Design review of a nanobody against the RimM PRC barrel domain

The target is the PRC barrel domain of ribosome maturation factor RimM from Rhodococcus jostii: PDEFYDHELEGLSVRLADGTEVGTVIEVLHSAAGELLSIRRAGDQSGELLVPFVAAIVTSVSVADGVALIDPPEGL

The starting nanobody is: EVQLVESGGGVVQPGGSLRLSCAASGFTFSDYLMYWYRQAAGIERELIAYIVMEDITKYVDSVKGRFTISRDNSENTMYLQMNSLRAEDTGLYYCARSSPAYPGIFDVGEEPGHWGQGTLVTVSS

In silico complex, binder last:
Amino acid sequence: PDEFYDHELEGLSVRLADGTEVGTVIEVLHSAAGELLSIRRAGDQSGELLVPFVAAIVTSVSVADGVALIDPPEGL
Amino acid sequence: EVQLVESGGGVVQPGGSLRLSCAASGFTFSDYLMYWYRQAAGIERELIAYIVMEDITKYVDSVKGRFTISRDNSENTMYLQMNSLRAEDTGLYYCARSSPAYPGIFDVGEEPGHWGQGTLVTVSS
């Protein structure tokens, strides 16, 4: 079950485990198959990443710190 | 080997309908963002719709309300239902697959890495 409301996730800084900034969550998208985080890429004016909100990819979420970590299988 | 094969194109009168199919093989279909593009004479190839997962879809304004993208992950097939067709919809229609550097993560604006051969749609009175 989900532990977070959408508004708690919106605005989080998304980073790789090594601290590299990926972007900022702008929206949580809901599908019959699950949820995706829509992320505005750091440094990309029009870039948008869609990242599945699953433990295999989103490895930690800290609302208090304003950070979510992701672990893509190979680099970004 | 990734393969994408479009079918369902043809000649139709204005106001008519066609349903395009894209049969996919060589990859786990449900894991990828899939696109429809079209190319009319004298125009660069343009994205017209995309789908991620089962039901997150987006369309360009010129087809919104007339075209519906869908996918059947159990059949490894994507579809484009085209209704209320107009002469300006004439062109070669391609399906395409995202080529993410990070499986499961999609850059929505990035150019597709894999393309079908296209299926021709002609809207003519």

The site spans several target strands and neighbouring loops. In the binder's CDR2, Val52, Met53 and Ile56 cover a patch around target Leu29, Ser31 and Leu36, while Asp55 hydrogen bonds to target Ser31 and the Ala32 backbone. In CDR3, Phe106 and Val108 pair backbone to backbone with target Leu50 and Glu48, and Asp107 forms a salt bridge with target Arg41. Binder Tyr102 and Ile105 both rest against target Pro72.

Residues are numbered sequentially along each chain, without an antibody numbering scheme. Every effect reported here is judged from a predicted interface, so structures and outcomes alike are computed rather than measured. Each variant is built on the template, the best design so far.

With Y102M, the binder's predicted affinity stays about where it was. Methionine at this CDR3 position keeps the tyrosine's contacts with target Pro72 and Leu76 and adds Pro73 and Glu74, but binder Ile105 leaves target Ile57 and Pro72. The gains and losses may cancel, and the starting design remains the template.

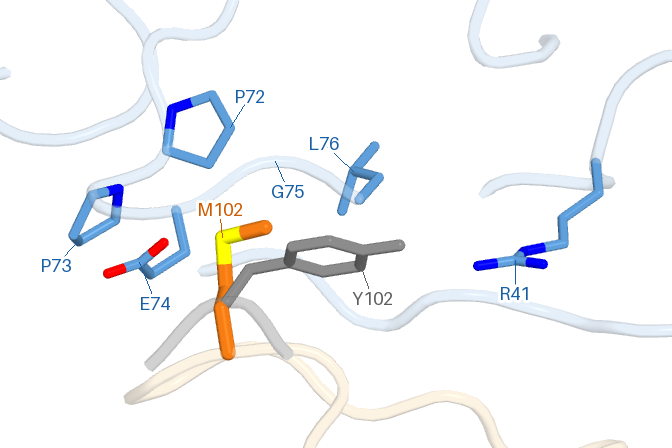
Y102M is shown with the old side chain in gray, the new one in orange, and target residues including Pro72, Glu74 and Leu76 in blue. Dashes in these pictures mark polar contacts in a single prediction; the text counts only contacts that most of the models share.

Together, A101P, Y102F and F106Y are expected to leave the nanobody binding about as tightly. Pro101 makes no stable contact, Phe102 moves to target Pro52, and Tyr106 lies against target Leu50 while keeping the backbone bond. Binder Asp55 loses its hydrogen bond to target Ser31. CDR3 seems to tolerate some rearrangement, but the mutations are not kept.

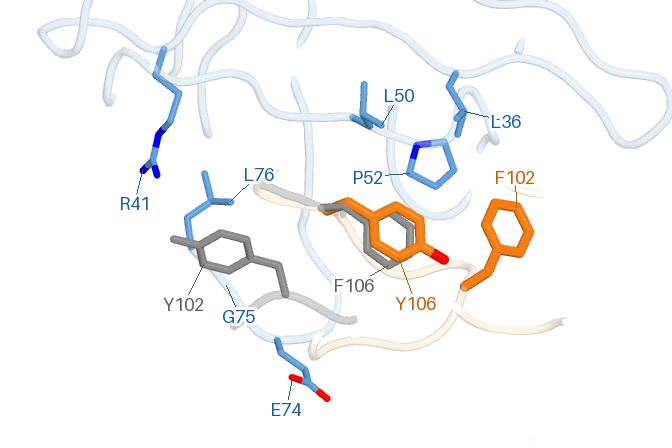
F106Y and Y102F are shown with target Leu36, Leu50, Pro52 and Leu76.

Introduced into the template, Y102L produces essentially no change in modelled binding and is set aside. Leucine contacts target Glu74 in place of Pro72 and Leu76. Since methionine also substitutes without cost, the aromatic ring at binder position 102 appears dispensable.

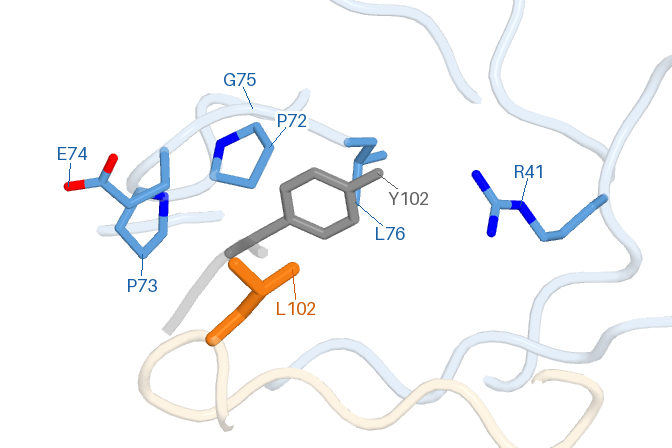
Y102L is shown beside the target stretch from Pro72 to Leu76.

Grafting E54I, I56T and I105W onto the template loosens its predicted grip. Ile54 meets target Ala32, and Trp105 spreads over a wider hydrophobic surface that includes target Val51 and Ile70. However, the smaller Thr56 gives up packing against target Leu29, Ser31 and Leu36, and binder Val52 and Met53 also leave that last leucine. Either loop could be responsible, and nothing is carried forward.

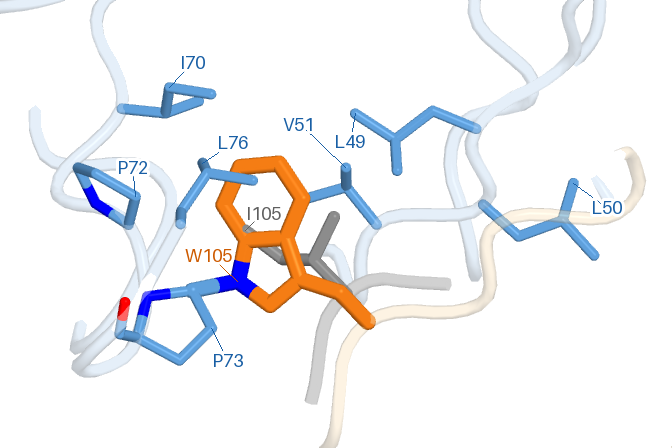
I105W is shown among target Leu49, Val51, Ile70, Pro72 and Leu76.

The single mutant I105W is classed as affinity-reducing in the prediction. Tryptophan keeps target Leu49 but exchanges Ile57 and Pro72 for Val51 and Ile70. This mutation is therefore enough to cause a loss by itself, perhaps because the rigid indole fits the surface less well than the compact isoleucine, which stays.

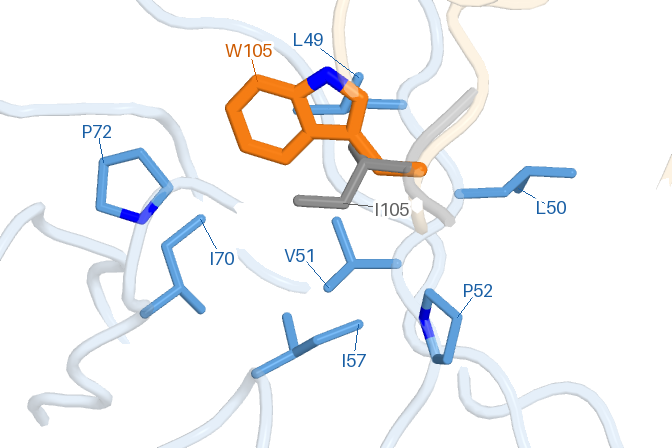
I105W is shown with target Leu49, Val51, Ile57, Ile70 and Pro72.

With I56F, computed affinity holds roughly level. The ring retains target Leu29 and Leu36 and gives up Ser31, while binder Lys58 gains contact with target Leu29. This leucine patch seems to accept a larger hydrophobic group without rewarding it, so the template is unchanged.

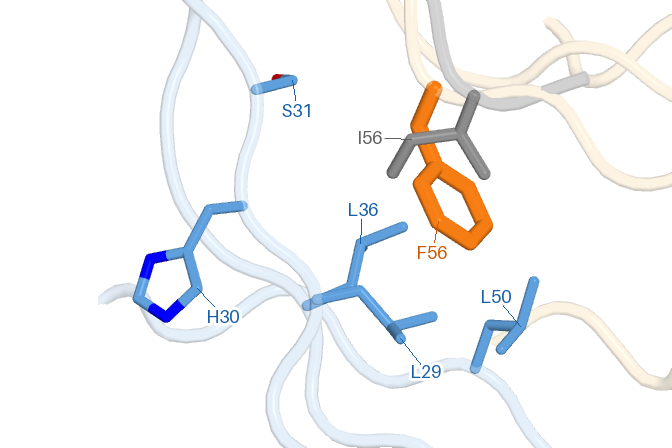
I56F is shown with target Leu29, Ser31 and Leu36.

The combination of M53L, F106L and G109N is predicted to leave the nanobody binding more tightly. Leu53 keeps target Ser31 and trades Gly34 and Leu36 for Ala33. Leu106 adds packing to its backbone bond with target Leu50. Where glycine had no lasting contact, Asn109 hydrogen bonds to the backbone of target Glu48, plausibly extending the hold of CDR3 along that strand. No single mutation can take the credit, and all three enter the template.

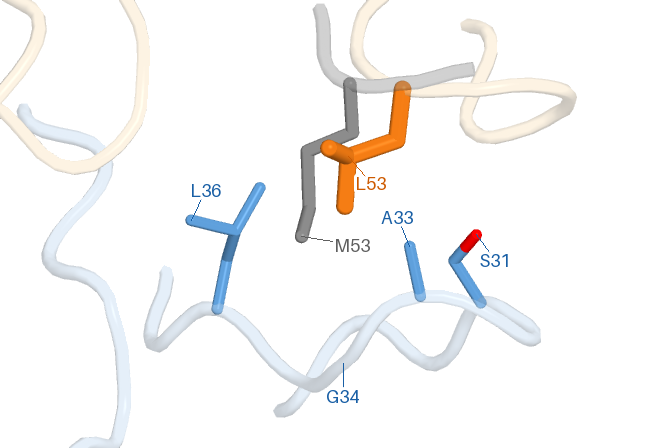
M53L is shown with target Ser31, Ala33, Gly34 and Leu36.

Introduced into this template, F29I produces a gain in predicted binding and is kept. Neither side chain at this CDR1 position makes sustained contact with the target, although binder Leu53 shifts from target Ala33 to Leu36. An indirect effect on loop packing is possible, but the contacts do not establish the cause.

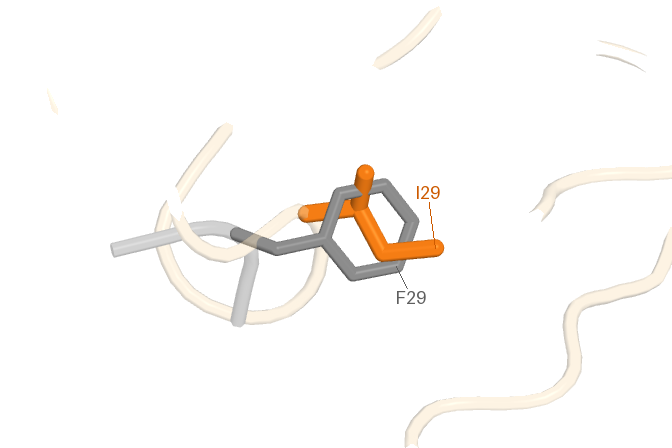
F29I is shown with no target residue near enough to draw.

Grafting on L53G, L106F and N109G weakens the template's modelled grip, and the variant is dropped. Lacking a side chain, Gly53 loses target Leu36 and only grazes Ser31, while Gly109 loses the bond to target Glu48. Phe106 still pairs with target Leu50. The glycines are the likelier cause, since they remove contacts and add flexibility.

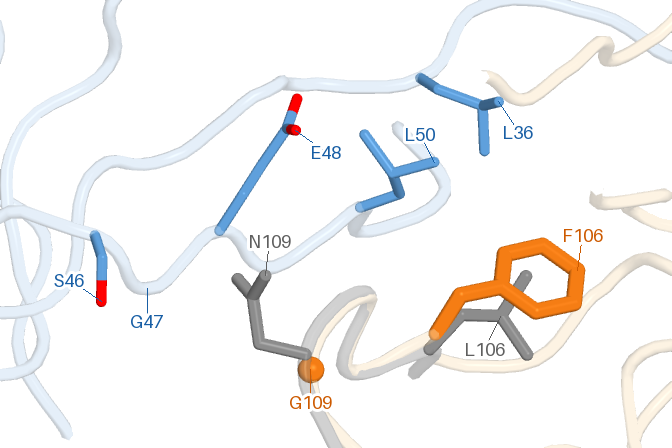
L106F and N109G are shown with target Gly47, Glu48 and Leu50.

The variant carrying L53Y, E54Q and I56Y is predicted to be strongly affinity-reducing. Gln54 hydrogen bonds to the backbone of target His30, and Tyr56 to target Ser38 and Glu48. Yet binder positions 52 and 53 both lose target Leu36, and the template's salt bridge from binder Lys58 to target Glu27 breaks. The new polar bonds apparently cannot make up for the disturbed CDR2 contacts, and the template stands.

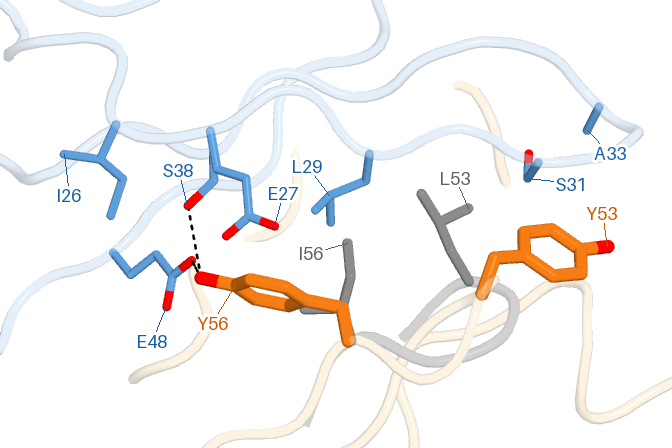
I56Y and L53Y are shown near target Glu27, Ser31, Ser38 and Glu48, with the old binder laid onto the new pose.

With L53M, Y102N and L106F, predicted affinity rises. Met53 adds target Ala33 and Gly34 to the leucine's contacts, and Phe106 preserves the backbone pairing. Tyr102 lay against target Leu36 and Pro52, whereas Asn102 sits by target Pro72 and hydrogen bonds to the backbone of Glu74 and Gly75. A short amide suits exposed loop backbone, which may explain the gain, though Y102N is not isolated from the two reversions. All three are carried forward.

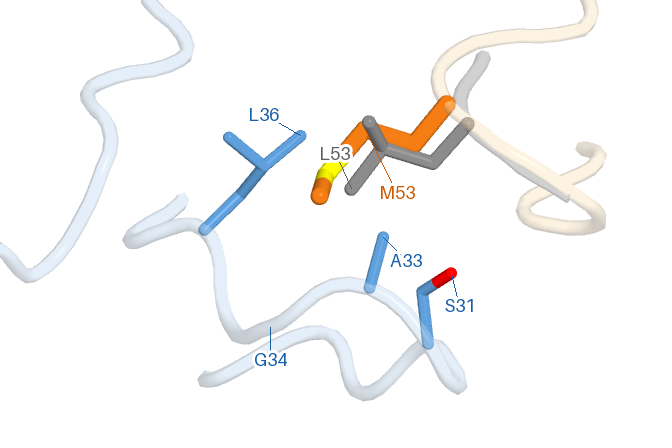
L53M is shown with target Ser31, Ala33, Gly34 and Leu36.

Combined, E54L, F106I and D107Q are expected to leave the nanobody binding far less tightly. Ile106 keeps the backbone bond, but Gln107 reduces the salt bridge with target Arg41 to a hydrogen bond. Leu54 takes up target Leu36 as binder Val52 leaves it, and Met53 loses target Ser31 and Ala33. Both the missing charge and the rearranged CDR2 may contribute, and the variant is discarded.

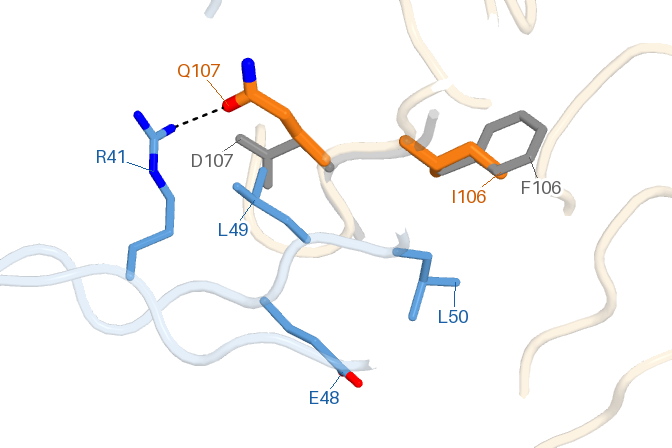
D107Q and F106I are shown with target Arg41, Leu49 and Leu50.

Introducing S99R, N102F and N109G produces a loss in computed binding, so none is kept. Binder position 99 stays clear of the target. Phe102 moves to target Pro52, and its ring cannot replace the amide's bonds to target Glu74 and Gly75. Gly109 again gives up the bond to target Glu48. The result suggests that at least one of the asparagines matters.

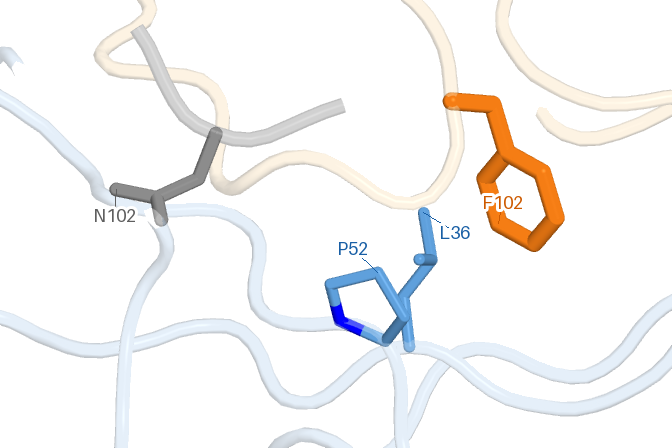
N102F is shown with target Leu36 and Pro52, with the old binder superposed on the new pose.

Grafting E54W, I56T and N109E onto the template greatly loosens its predicted grip. Trp54 spreads along target Ala33 to Leu36, while Thr56 loses target His30 and Ser31, and binder Val52 leaves target Leu36. Glu109 keeps the backbone bond but brings a negative charge close to that of target Glu48. Crowding in CDR2 and charge repulsion are both plausible causes, and the template is retained.

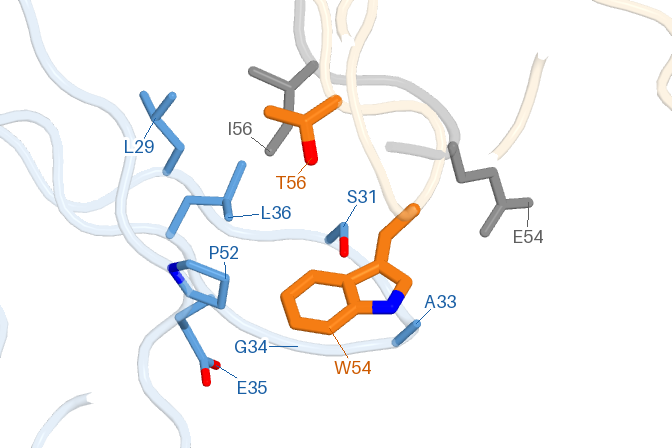
E54W and I56T are shown with target Leu29, Ser31, Ala33 and Leu36.

The M53L, A101R and D107Y variant is classed as affinity-reducing by the prediction and is not adopted. Leu53 covers less of the target loop than methionine, and Arg101 only brushes target Leu76. Tyr107 exchanges the salt bridge to target Arg41 for contact with Leu49 and Leu76. Because Leu53 served in earlier templates, the lost charge pair is the stronger suspect.

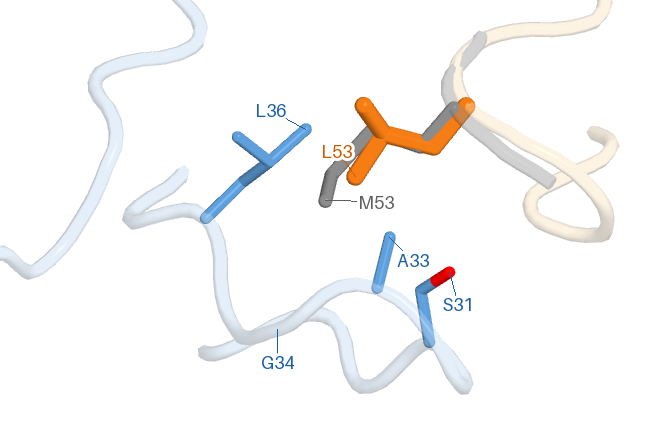
M53L is shown beside target Ser31, Ala33, Gly34 and Leu36.

With Y50L, G104V and D107Q, modelled affinity falls sharply. Binder Tyr50 hydrogen bonds to target Glu48 and rests on target Leu50, and its replacement does neither. Val104 reaches target Ile57 and Pro73 but may restrict a loop that relies on the flexibility of glycine. Gln107 again forfeits the salt bridge. These costs cannot be separated, and the template stays.

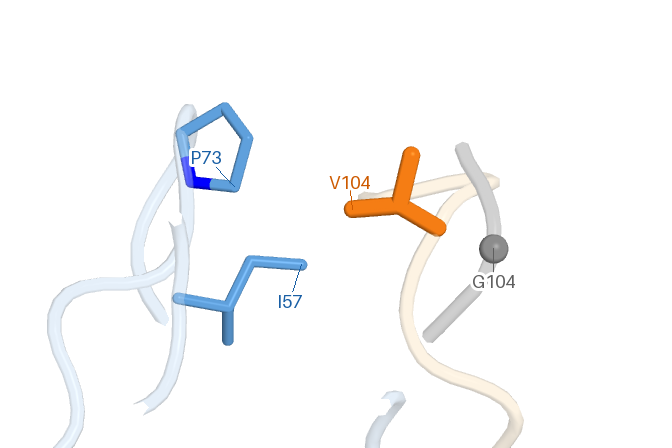
G104V is shown with target Ile57 and Pro73.

On its own, K58N is predicted to leave the nanobody binding less tightly. Lysine pairs its charge with target Glu27 and lies against target Leu29, while the shorter, neutral asparagine holds neither. Reach and positive charge both seem useful here, so the binder keeps Lys58.

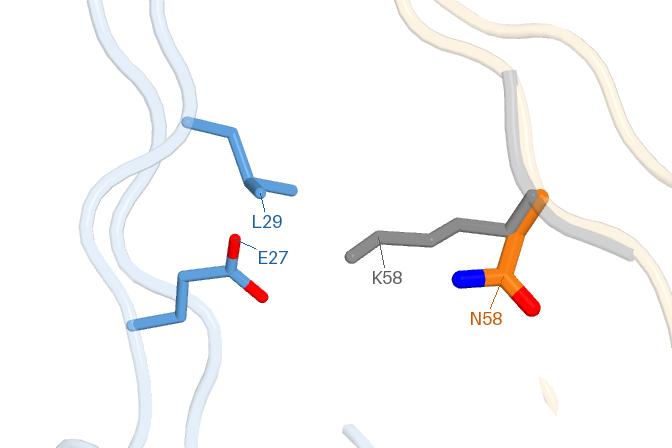
K58N is shown with target Glu27 and Leu29.

Introduced together, I56F, D107L and V108I produce a large loss in predicted binding and are rejected. The pose shifts, and Phe56 spreads onto target Gly34 and Glu35. Leu107 loses the salt bridge and pairs with the backbone of target Leu50, while Ile108 abandons target Glu48 for Arg41. Since I56F alone was neutral on the starting design, the changed register of CDR3 is the likelier cause.

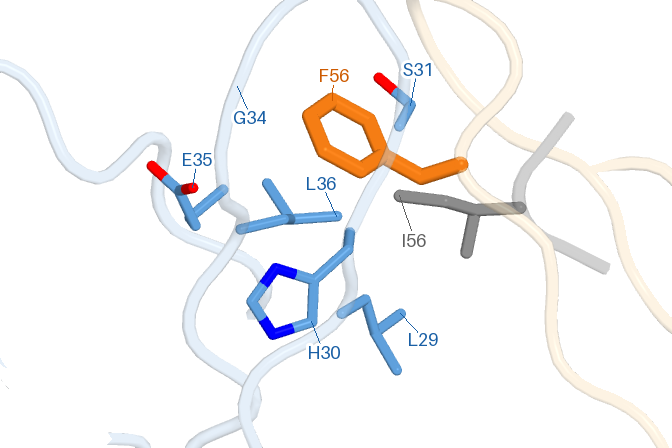
I56F is shown with target Leu29, His30, Ser31, Glu35 and Leu36.

The best design overall is the template formed by L53M, Y102N and L106F. It differs from the start only by F29I, Y102N and G109N, yet is predicted to bind far better, with a confidently modelled interface. Its sequence is: EVQLVESGGGVVQPGGSLRLSCAASGFTISDYLMYWYRQAAGIERELIAYIVMEDITKYVDSVKGRFTISRDNSENTMYLQMNSLRAEDTGLYYCARSSPANPGIFDVNEEPGHWGQGTLVTVSS

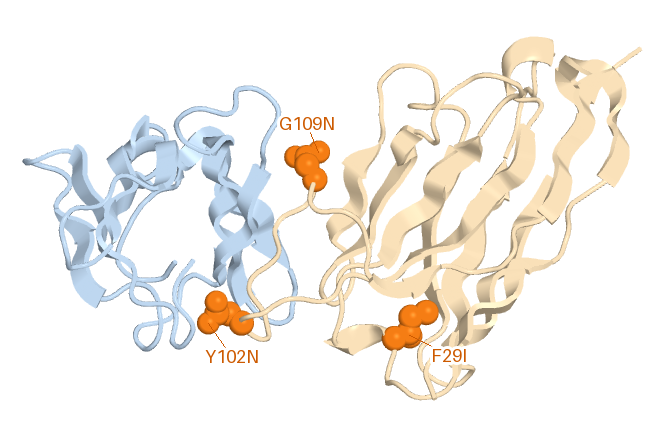
The final complex is shown with the target in pale blue, the binder in pale orange and the side chains that differ from the start as orange spheres.

The predictions favor a CDR3 that pairs with the backbone of target Leu50 and Glu48 through binder positions 106 and 108, with Asp107 between them facing target Arg41. Position 106 appears to accept phenylalanine, tyrosine or leucine, while 105 does better with isoleucine than tryptophan. Asparagines at binder positions 102 and 109 add hydrogen bonds to the target backbone, although neither is tested alone. Away from the interface, binder Ile29 is preferred to phenylalanine for reasons that remain unclear.

In CDR2, the predictions favor moderately sized hydrophobic residues at 52, 53 and 56 around target Leu36, with binder Tyr50 bonding to target Glu48 and binder Lys58 pairing with target Glu27. Single mutations argue against tryptophan at 105 and asparagine at 58. Combined mutations argue, less directly, against replacing Asp107, placing a bulky hydrophobic group at 54, shrinking 53 or 56, or putting glycine or an acid at 109. Extra hydrophobic contact is a poor guide here, as it often accompanies weaker predicted binding when established packing, backbone bonds or salt bridges are lost.